# Fitting a nanobody to a Burkholderiales protein

How can one binder satisfy a surface where greasy side chains lie among charges? This site, on a carboxypeptidase regulatory-like domain-containing protein from Burkholderiales, combines a helix, aromatic residues and several carboxylates, and a partner must cover the nonpolar parts without stranding the polar ones. All structures and outcomes here come from computational prediction and assessment of the interface, not from measurement.

The target, possibly one domain of a larger protein: MDEVAAIKQLVTHYPLELEFARHAATKNEYVSDVKVIIKDHTNKTVLNATSDGPFMLVKLPQGRYAVSTERNGVSQQRAANVTPGQHERLLFLWPQ

The starting nanobody: EVQLVESGGGLVQAGGSLRLSCVASGITVSDSVLAWYRQPPGNERDWVATILATRTAYADSVKGRFTVSRDNAKNTLYLQMNSLEPEDTATYYCWDQLSKIWGQGTLVTVSS

The predicted pose of the binder on its target:
Amino acid sequence: MDEVAAIKQLVTHYPLELEFARHAATKNEYVSDVKVIIKDHTNKTVLNATSDGPFMLVKLPQGRYAVSTERNGVSQQRAANVTPGQHERLLFLWPQ
Amino acid sequence: EVQLVESGGGLVQAGGSLRLSCVASGITVSDSVLAWYRQPPGNERDWVATILATRTAYADSVKGRFTVSRDNAKNTLYLQMNSLEPEDTATYYCWDQLSKIWGQGTLVTVSS
């Protein structure tokens, strides 16, 4: 199986990928159970979920979004610009 | 119709090894995000491992002991469990993240 081809097919169906990791001594390590809230440009909540593992693949209409995450009491916010046919990866990194 | 069928669970002594299998139908394992979860008796379901294309991720409690992999020709996901401990006793579930479908589970009991 061509792993590159499999990745391409997956990313073309999901314009947004959220990745969750923590800082560790030698390299970042993946984490789970991250609380995620995504709001559109009108501040309407369009996703409110806890991650099931270290990856969250999201389908949303074209537009700008605010992606808020929380883990162990530490919150972060990043902007996402969803464009059909493109794939954006947002890494959220916690100090521990 | 997406269907996931786990097998390979059983009784094993601490320090032993088991390999769990999850045969998929209705999806292609290489085109999805697949995971193993486990539910210890009387507890919540806990994330164990995820595979997305070539990327693998593990919970801290199993890192270095468990390996997730797949065989695309057999459309099967595997969990190789080494150095098993009594705390690994749980029902293990295969999960397809994209379809949100769970398998039926396979029981692993690790005796001391």
């Amino acid at each position: 199986m061509d792993e590159v081809a499999a990745i391409k097919q997956l990313v073309t169906h999901y314009p947004l990928e959220l990745e969750f990791a923590r800082h560790a001594a030698t390299k970042n390590e993946y984490v789970s159970d991250v609380k995620v809230i995504i709001k559109d440009h009108t501040n309407k909540t369009v996703l409110n979920a806890t991650s099931d593992g270290p990856f969250m693949l999201v389908k949303l209409p074209q537009g700008r979004y605010a992606v808020s995450t929380e883990r162990n009491g530490v919150s972060q916010q990043r902007a996402a610009n969803v464009t059909p046919g493109q794939h954006e990866r947002l890494l959220f990194l916690w100090p521990q | 119709e997406v269907q996931l069928v786990e097998s390979g669970g059983g009784l094993v002594q601490a320090g032993g090894s088991l390999r769990l299998s999850c045969v998929a139908s209705g999806i292609t394992v290489s085109d999805s995000v697949l995971a193993w979860y486990r539910q210890p008796p009387g507890n919540e379901r806990d994330w164990v491992a995820t595979i997305l294309a070539t990327r693998t991720a593990y919970a801290d409690s199993v890192k270095g002991r468990f390996t997730v992999s797949r065989d695309n020709a057999k459309n099967t996901l595997y969990l190789q469990m080494n150095s098993l401990e009594p705390e690994d006793t749980a029902t293990y579930y295969c999960w397809d993240q994209l379809s949100k479908i769970w398998g039926q589970g396979t029981l692993v009991t690790v005796s001391s």

Numbering is sequential along each chain and follows no antibody scheme.

Initially, the binder's CDR2 meets the target's helix (Glu3, Ile7, Leu10) and strand residues Glu17, Glu19 and Phe55. CDR3 reaches target Tyr14 and Asp52 and the backbone of Phe55, while framework Trp47 covers target Ser32, Gly53 and Pro54. Each variant is made from, and compared with, the incumbent, the best design so far.

## Ser30→Arg

Binder Ser30, in CDR1, only grazes target Met1 and Ala6. What does a long cation do here?

The mutation is predicted to be neutral, and the starting design stays. Arg30 merely brushes target Ala6, so its charge apparently finds no partner. Neighboring contacts rearrange, including a new salt bridge from binder Arg55 to target Glu3, without net benefit.

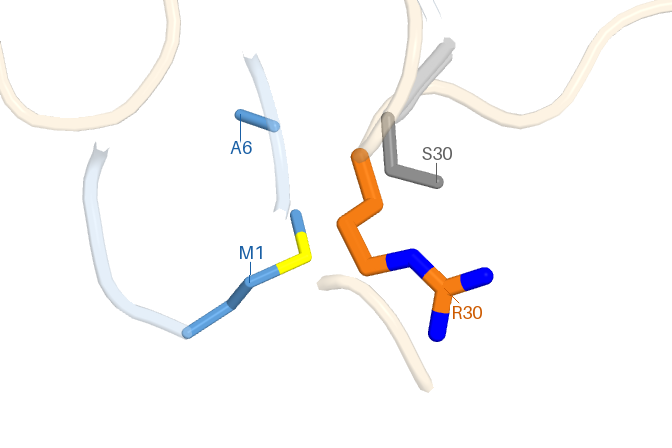
Ser30→Arg near target Met1 and Ala6, with the old side chain gray, the new one orange and target residues blue. These views use one predicted model apiece and draw its polar contacts as dashes; the description keeps to bonds found in a majority of the models.

## Leu98→Phe

Binder Leu98, in CDR3, rests against target Tyr14. How does an aromatic ring compare?

The variant scores below the incumbent. Phe98 keeps that contact and reaches target Leu10 and Leu57, but binder Ala57 leaves target Pro54. The added bulk may disturb the fit elsewhere.

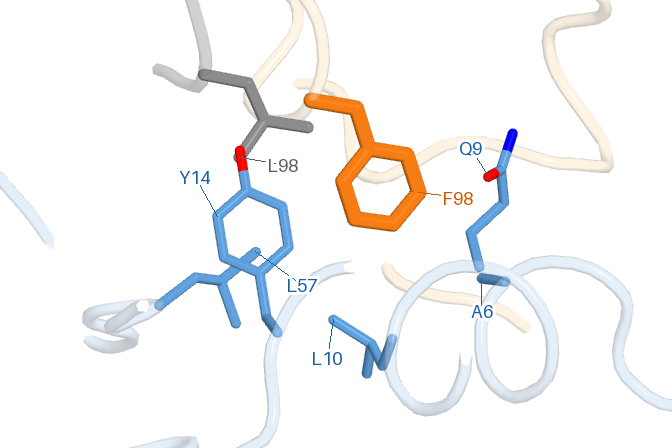
Leu98→Phe among target Leu10, Tyr14 and Leu57.

## Ser30→Gln + Asp31→Leu + Leu52→Pro

Binder Ser30 and Asp31 skim the target's helix, while Leu52, in CDR2, lies against target Leu10 and Phe55. What follows from replacing all three?

Predicted affinity decreases sharply, and no reliable complex emerges. Proline may distort CDR2 while removing leucine's contacts, but no single mutation can be blamed.

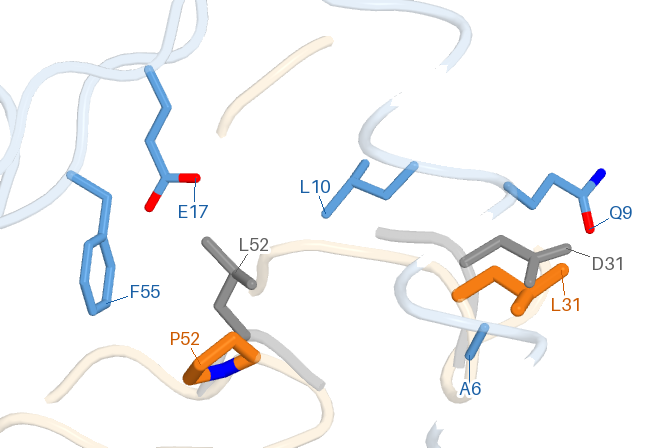
Leu52→Pro and Asp31→Leu laid onto the earlier design's pose, near target Ala6, Gln9, Leu10 and Phe55.

## Leu98→Asn

Can a polar amide of similar size stand in for binder Leu98 against target Tyr14?

This is a far poorer predicted binder, with no dependable placement. Asparagine probably offers the ring too little nonpolar surface and is costly to strip of water.

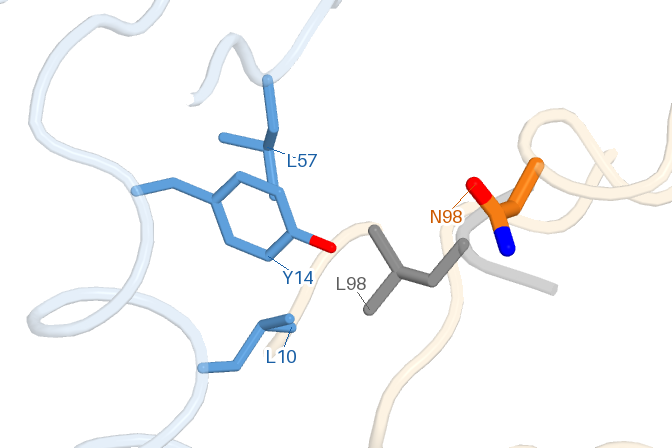
Leu98→Asn beside target Leu10, Tyr14 and Leu57.

## Leu98→Met

Methionine is nonpolar but unbranched. How does it serve where binder Leu98 meets target Tyr14?

The mutation is predicted to be strongly deleterious, and the binding mode becomes uncertain. Together with the phenylalanine result, this suggests that shape matters here as well as hydrophobicity.

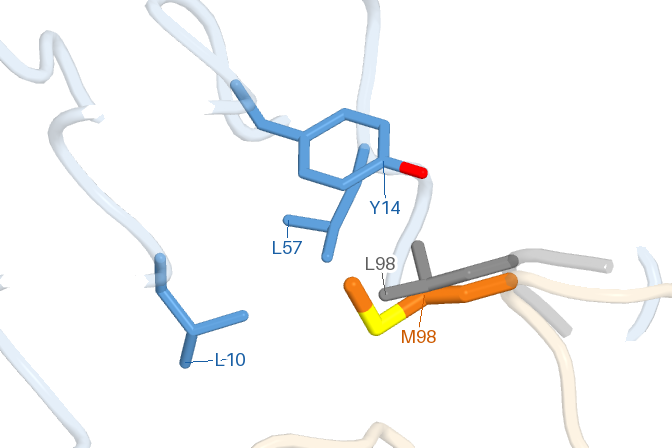
Leu98→Met beside target Leu10, Tyr14 and Leu57.

## Arg55→Ala + Thr56→Pro + Leu98→Ile

Binder Arg55 forms salt bridges with target Glu17 and Glu19 and leans on Phe55, close to the like-charged Arg89. Binder Thr56 grazes target Tyr30, and Leu98 contacts target Tyr14. How does this triple change fare?

It scores far below the incumbent and cannot be docked with confidence. Losing the salt bridges is a plausible cause, though the proline or the isoleucine could also be responsible.

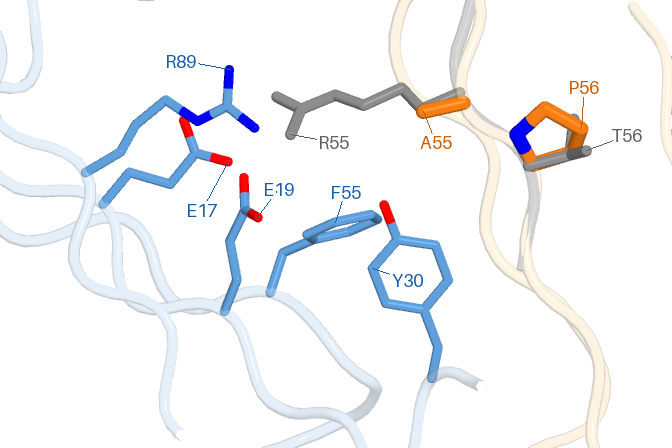
Arg55→Ala and Thr56→Pro laid onto the earlier design's pose, near target Glu17, Glu19, Tyr30, Phe55 and Arg89.

## Ser30→Thr + Leu52→Ser + Tyr58→Phe

Binder Ser30 lightly touches the target's helix, and Tyr58 just reaches target Tyr30. Binder Leu52 covers target Leu10 and Phe55. What do two conservative swaps and a small polar residue at 52 produce?

Predicted affinity decreases greatly, leaving no trustworthy pose. Serine may leave the nonpolar patch uncovered, although its effect is not isolated.

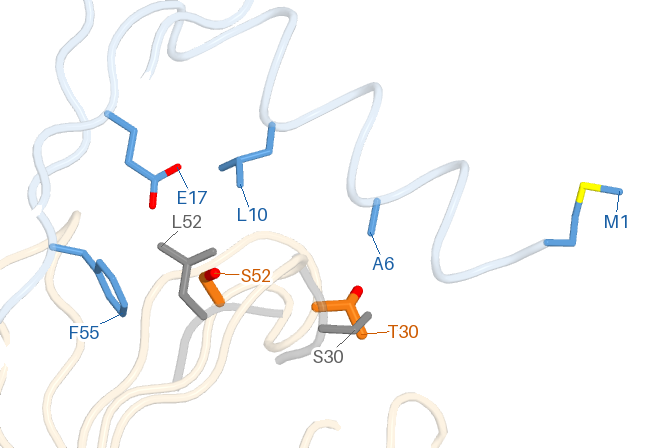
Leu52→Ser and Ser30→Thr near target Met1, Ala6, Leu10, Glu17 and Phe55.

## Trp95→Phe

Binder Trp95, in CDR3, sits against target Asp52. What happens with a smaller ring?

The variant is a better predicted binder and becomes the incumbent. Phe95 keeps the contact, and binder Lys100 gains a salt bridge to the same aspartate. Binder Ala57 also meets target Phe55, while Thr50 leaves target Pro54. The smaller ring may give the charged pair room to close.

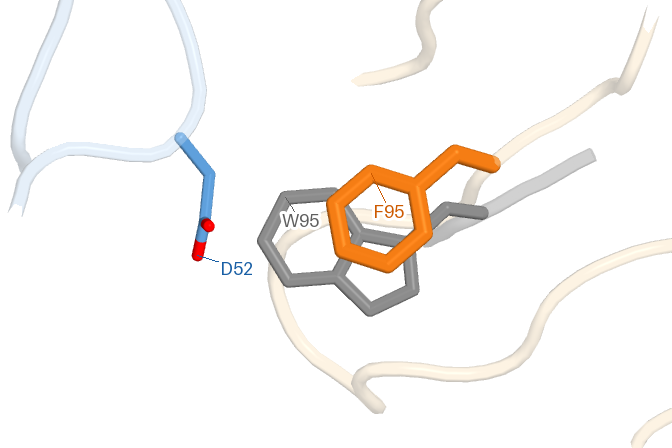
Trp95→Phe next to target Asp52.

## Leu52→Arg

Binder Leu52 now rests on target Phe55, with Glu17 and Glu19 nearby. How does arginine do between a ring and acids?

The variant scores far below the incumbent, without a credible complex. No contacts are available to explain this, but the surrounding loops, as they stand, may not accommodate the long, charged side chain.

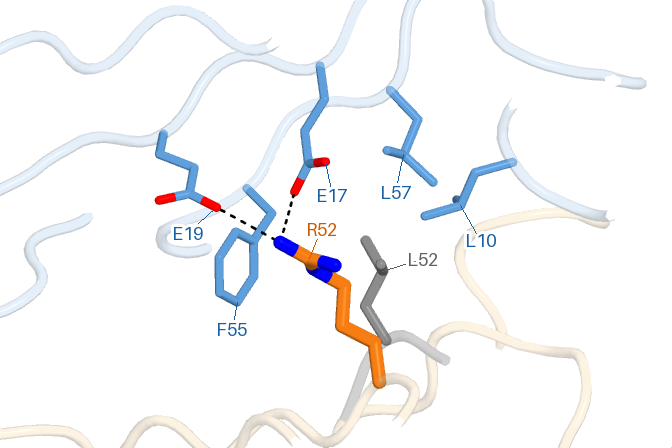
Leu52→Arg near target Leu10, Glu17, Glu19 and Phe55.

## Ala53→Pro

Binder Ala53, in CDR2, touches Ile7 on the target's helix. What is the effect of proline's rigid ring?

It is predicted to be deleterious. Pro53 contacts target Ala6 and Leu10 instead, while binder Phe95 and Lys100 lose target Asp52, and Trp47 loses target Ser32. In this setting, the new fit on the helix seems to cost contacts across the interface.

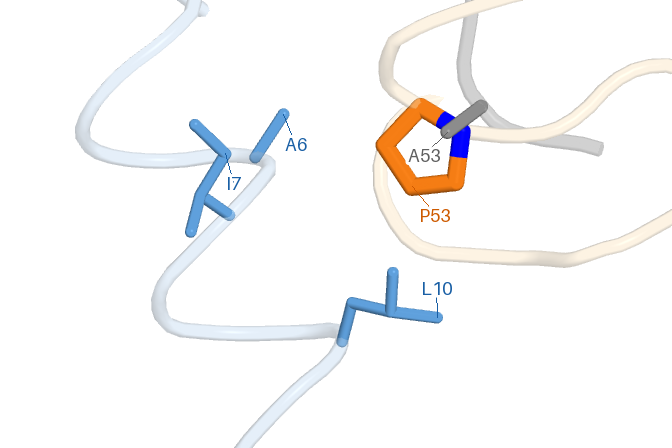
Ala53→Pro against target Ala6, Ile7 and Leu10.

## Ala57→Met

Binder Ala57, in CDR2, nestles against target Tyr30 and Phe55. What does a longer side chain do there?

Predicted affinity decreases steeply. Met57 touches the same rings, but the binder shifts. Although it gains contacts with target Phe55, it loses others with Ile7, Ser32 and Asp52. The space is probably too tight for methionine.

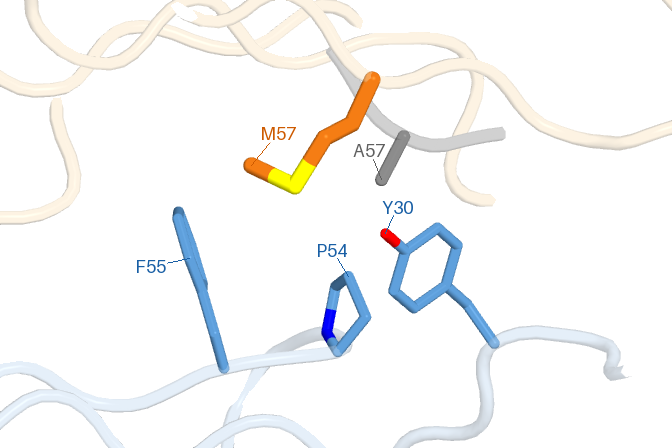
Ala57→Met beside target Tyr30, Pro54 and Phe55.

## Gln97→Leu

Binder Gln97, in CDR3, contacts target Asp52 and hydrogen-bonds to the backbone of target Phe55. How does a nonpolar replacement compare?

The result is a poorer predicted binder. Leu97 cannot make that side-chain hydrogen bond and only skims target Phe55. Binder Tyr37 picks up target Asp52, but Phe95 and Lys100 let go of it, suggesting that the amide helps hold CDR3 in position.

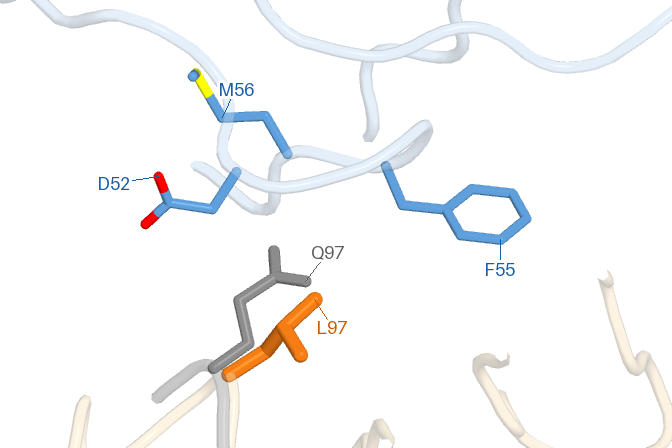
Gln97→Leu near target Asp52, Phe55 and Met56.

## Thr50→Ile

Binder Thr50, in CDR2, lies against target Phe55. What comes of exchanging its hydroxyl for an ethyl group?

The mutation is predicted to be highly deleterious, and the binder finds no convincing position. Crowding or loss of the hydroxyl could be the cause, but no contacts settle it.

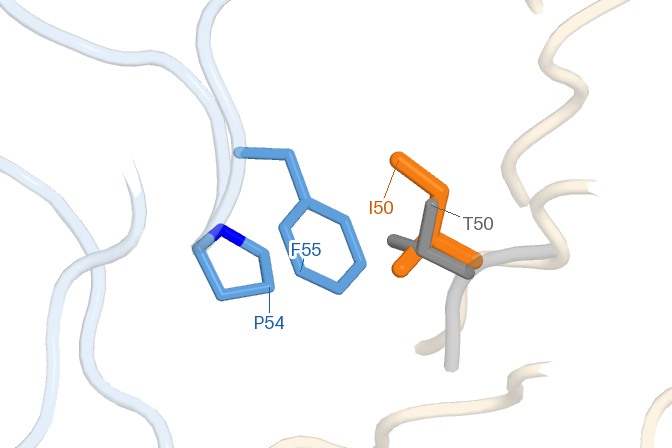
Thr50→Ile near target Pro54 and Phe55.

## Ser30→Tyr + Leu52→Arg + Thr54→Gly

Binder Ser30 grazes target Ala6, Leu52 rests on target Phe55, and Thr54 has no steady partner. How do a ring, a cation and a glycine behave together?

The variant scores above the incumbent and replaces it. Binder Tyr30 lies along target Asp2, Glu3 and Ala6, and the Gly54 backbone hydrogen-bonds to target Glu3. Arg52 contacts target Leu10 and forms a salt bridge with Glu17, despite nearby Arg89. Binder Arg55 gains a hydrogen bond to target Tyr30.

Since Leu52→Arg alone scores far lower, its effect evidently depends on one or both companions. Glycine's flexibility or tyrosine's hold on the helix might let it settle, but the credit belongs to the set.

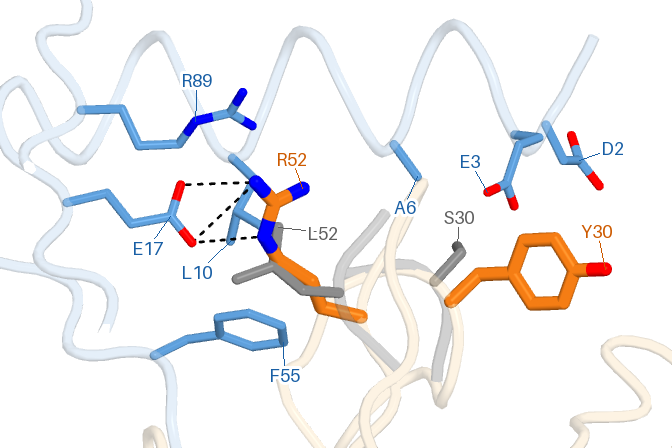
Leu52→Arg and Ser30→Tyr with target Asp2, Glu3, Ala6, Leu10, Glu17 and Arg89.

## Leu98→Val

Binder Leu98 still contacts target Tyr14. What does a shorter branched side chain offer?

It gives a much poorer predicted binder. Val98 scarcely reaches the ring, and binder Gln97 loses its contact with target Asp52. Leucine's length appears to matter along with its shape.

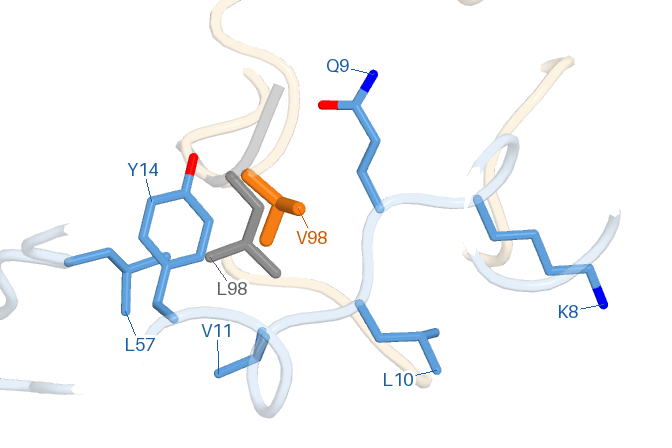
Leu98→Val near target Leu10, Tyr14 and Leu57, with the old binder laid onto the new pose.

## Ala57→Phe

Binder Ala57 remains against target Tyr30 and Phe55. What happens when it too becomes aromatic?

Predicted affinity decreases drastically, and no well-defined complex results. As with methionine, the likely problem is lack of room.

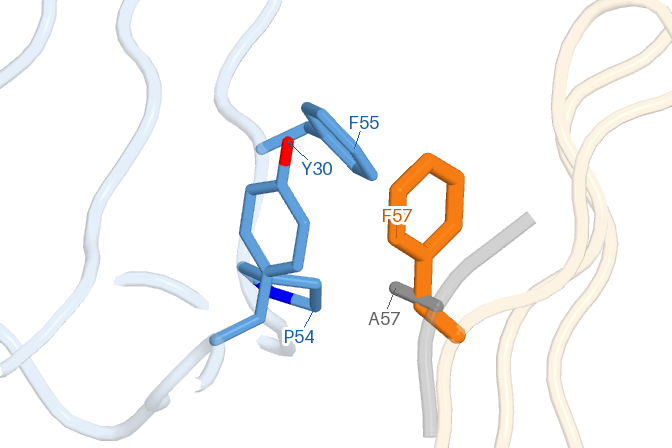
Ala57→Phe beside target Tyr30, Pro54 and Phe55.

## Ala53→Pro

Binder Ala53 now touches target Ala6 and Ile7, and is flanked by Arg52 and Gly54. How does proline fare in this setting?

Here it is predicted to be beneficial, and the variant becomes the incumbent. Pro53 keeps both contacts and adds target Leu10, though binder Tyr37 loses a hydrogen bond to the backbone of target Asp52. Unlike before, target Ile7 and the salt bridge to Asp52 are retained. The remodelled loop may accept proline's rigidity without displacing the rest of the binder.

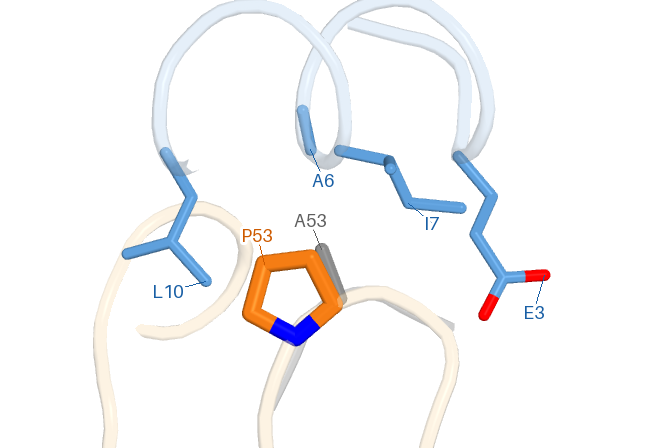
Ala53→Pro against target Glu3, Ala6, Ile7 and Leu10.

## Asp31→Asn + Gly54→Ser + Ala57→Thr

Binder Asp31 skims target Met1, Ala6 and Gln9. The Gly54 backbone bonds to target Glu3, and Ala57 meets target Tyr30 and Phe55. What do three modest substitutions add up to?

The variant scores far below the incumbent, with no reliable pose. Threonine may crowd position 57, or serine may restrict the loop at 54, but the effects cannot be separated.

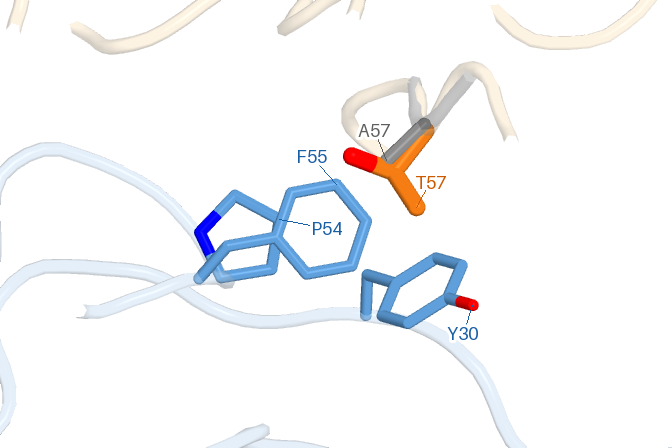
Ala57→Thr laid onto the earlier design's pose, near target Tyr30, Pro54 and Phe55.

## The resulting design

The best design carries Ser30→Tyr + Leu52→Arg + Ala53→Pro + Thr54→Gly + Trp95→Phe. It is a far better predicted binder than the start, and its interface is modelled with confidence.

Its sequence: EVQLVESGGGLVQAGGSLRLSCVASGITVYDSVLAWYRQPPGNERDWVATIRPGRTAYADSVKGRFTVSRDNAKNTLYLQMNSLEPEDTATYYCFDQLSKIWGQGTLVTVSS

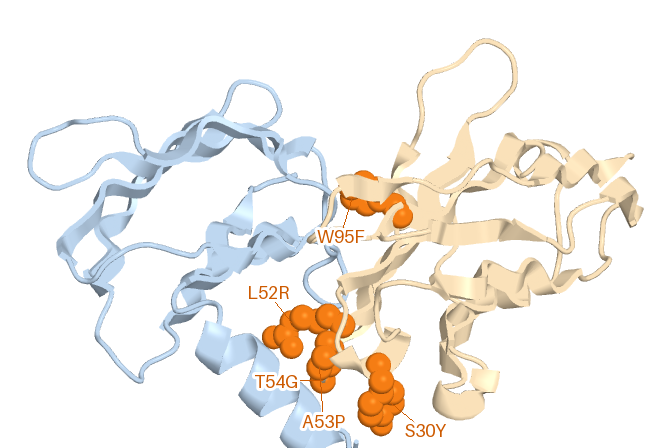
The whole final complex, with the target pale blue, the binder pale orange and side chains that differ from the start as orange spheres.

## What this target wants

Along the target's helix, the predictions favor binder Tyr30, Arg52, Pro53 and Gly54 as a group: rings against the helix surface, a backbone hydrogen bond to target Glu3 and a salt bridge to Glu17. Neither Arg52 nor Pro53 is favored without the accompanying changes. Binder Arg55 pairs with target Glu19, though it is never mutated alone.

Around target Tyr30 and Phe55, the predictions favor small side chains, binder Thr50 and Ala57, with framework Trp47 covering the adjoining loops. In CDR3 they favor Phe95 beside the salt bridge from Lys100 to target Asp52, Gln97 bonded to the target's backbone, and Leu98 against target Tyr14.

They disfavor extra bulk at binder positions 50 and 57, loss of the amide at 97, and every replacement tried for Leu98. Touching more of the target is not enough, and a mutation's predicted value can reverse when its neighbors change.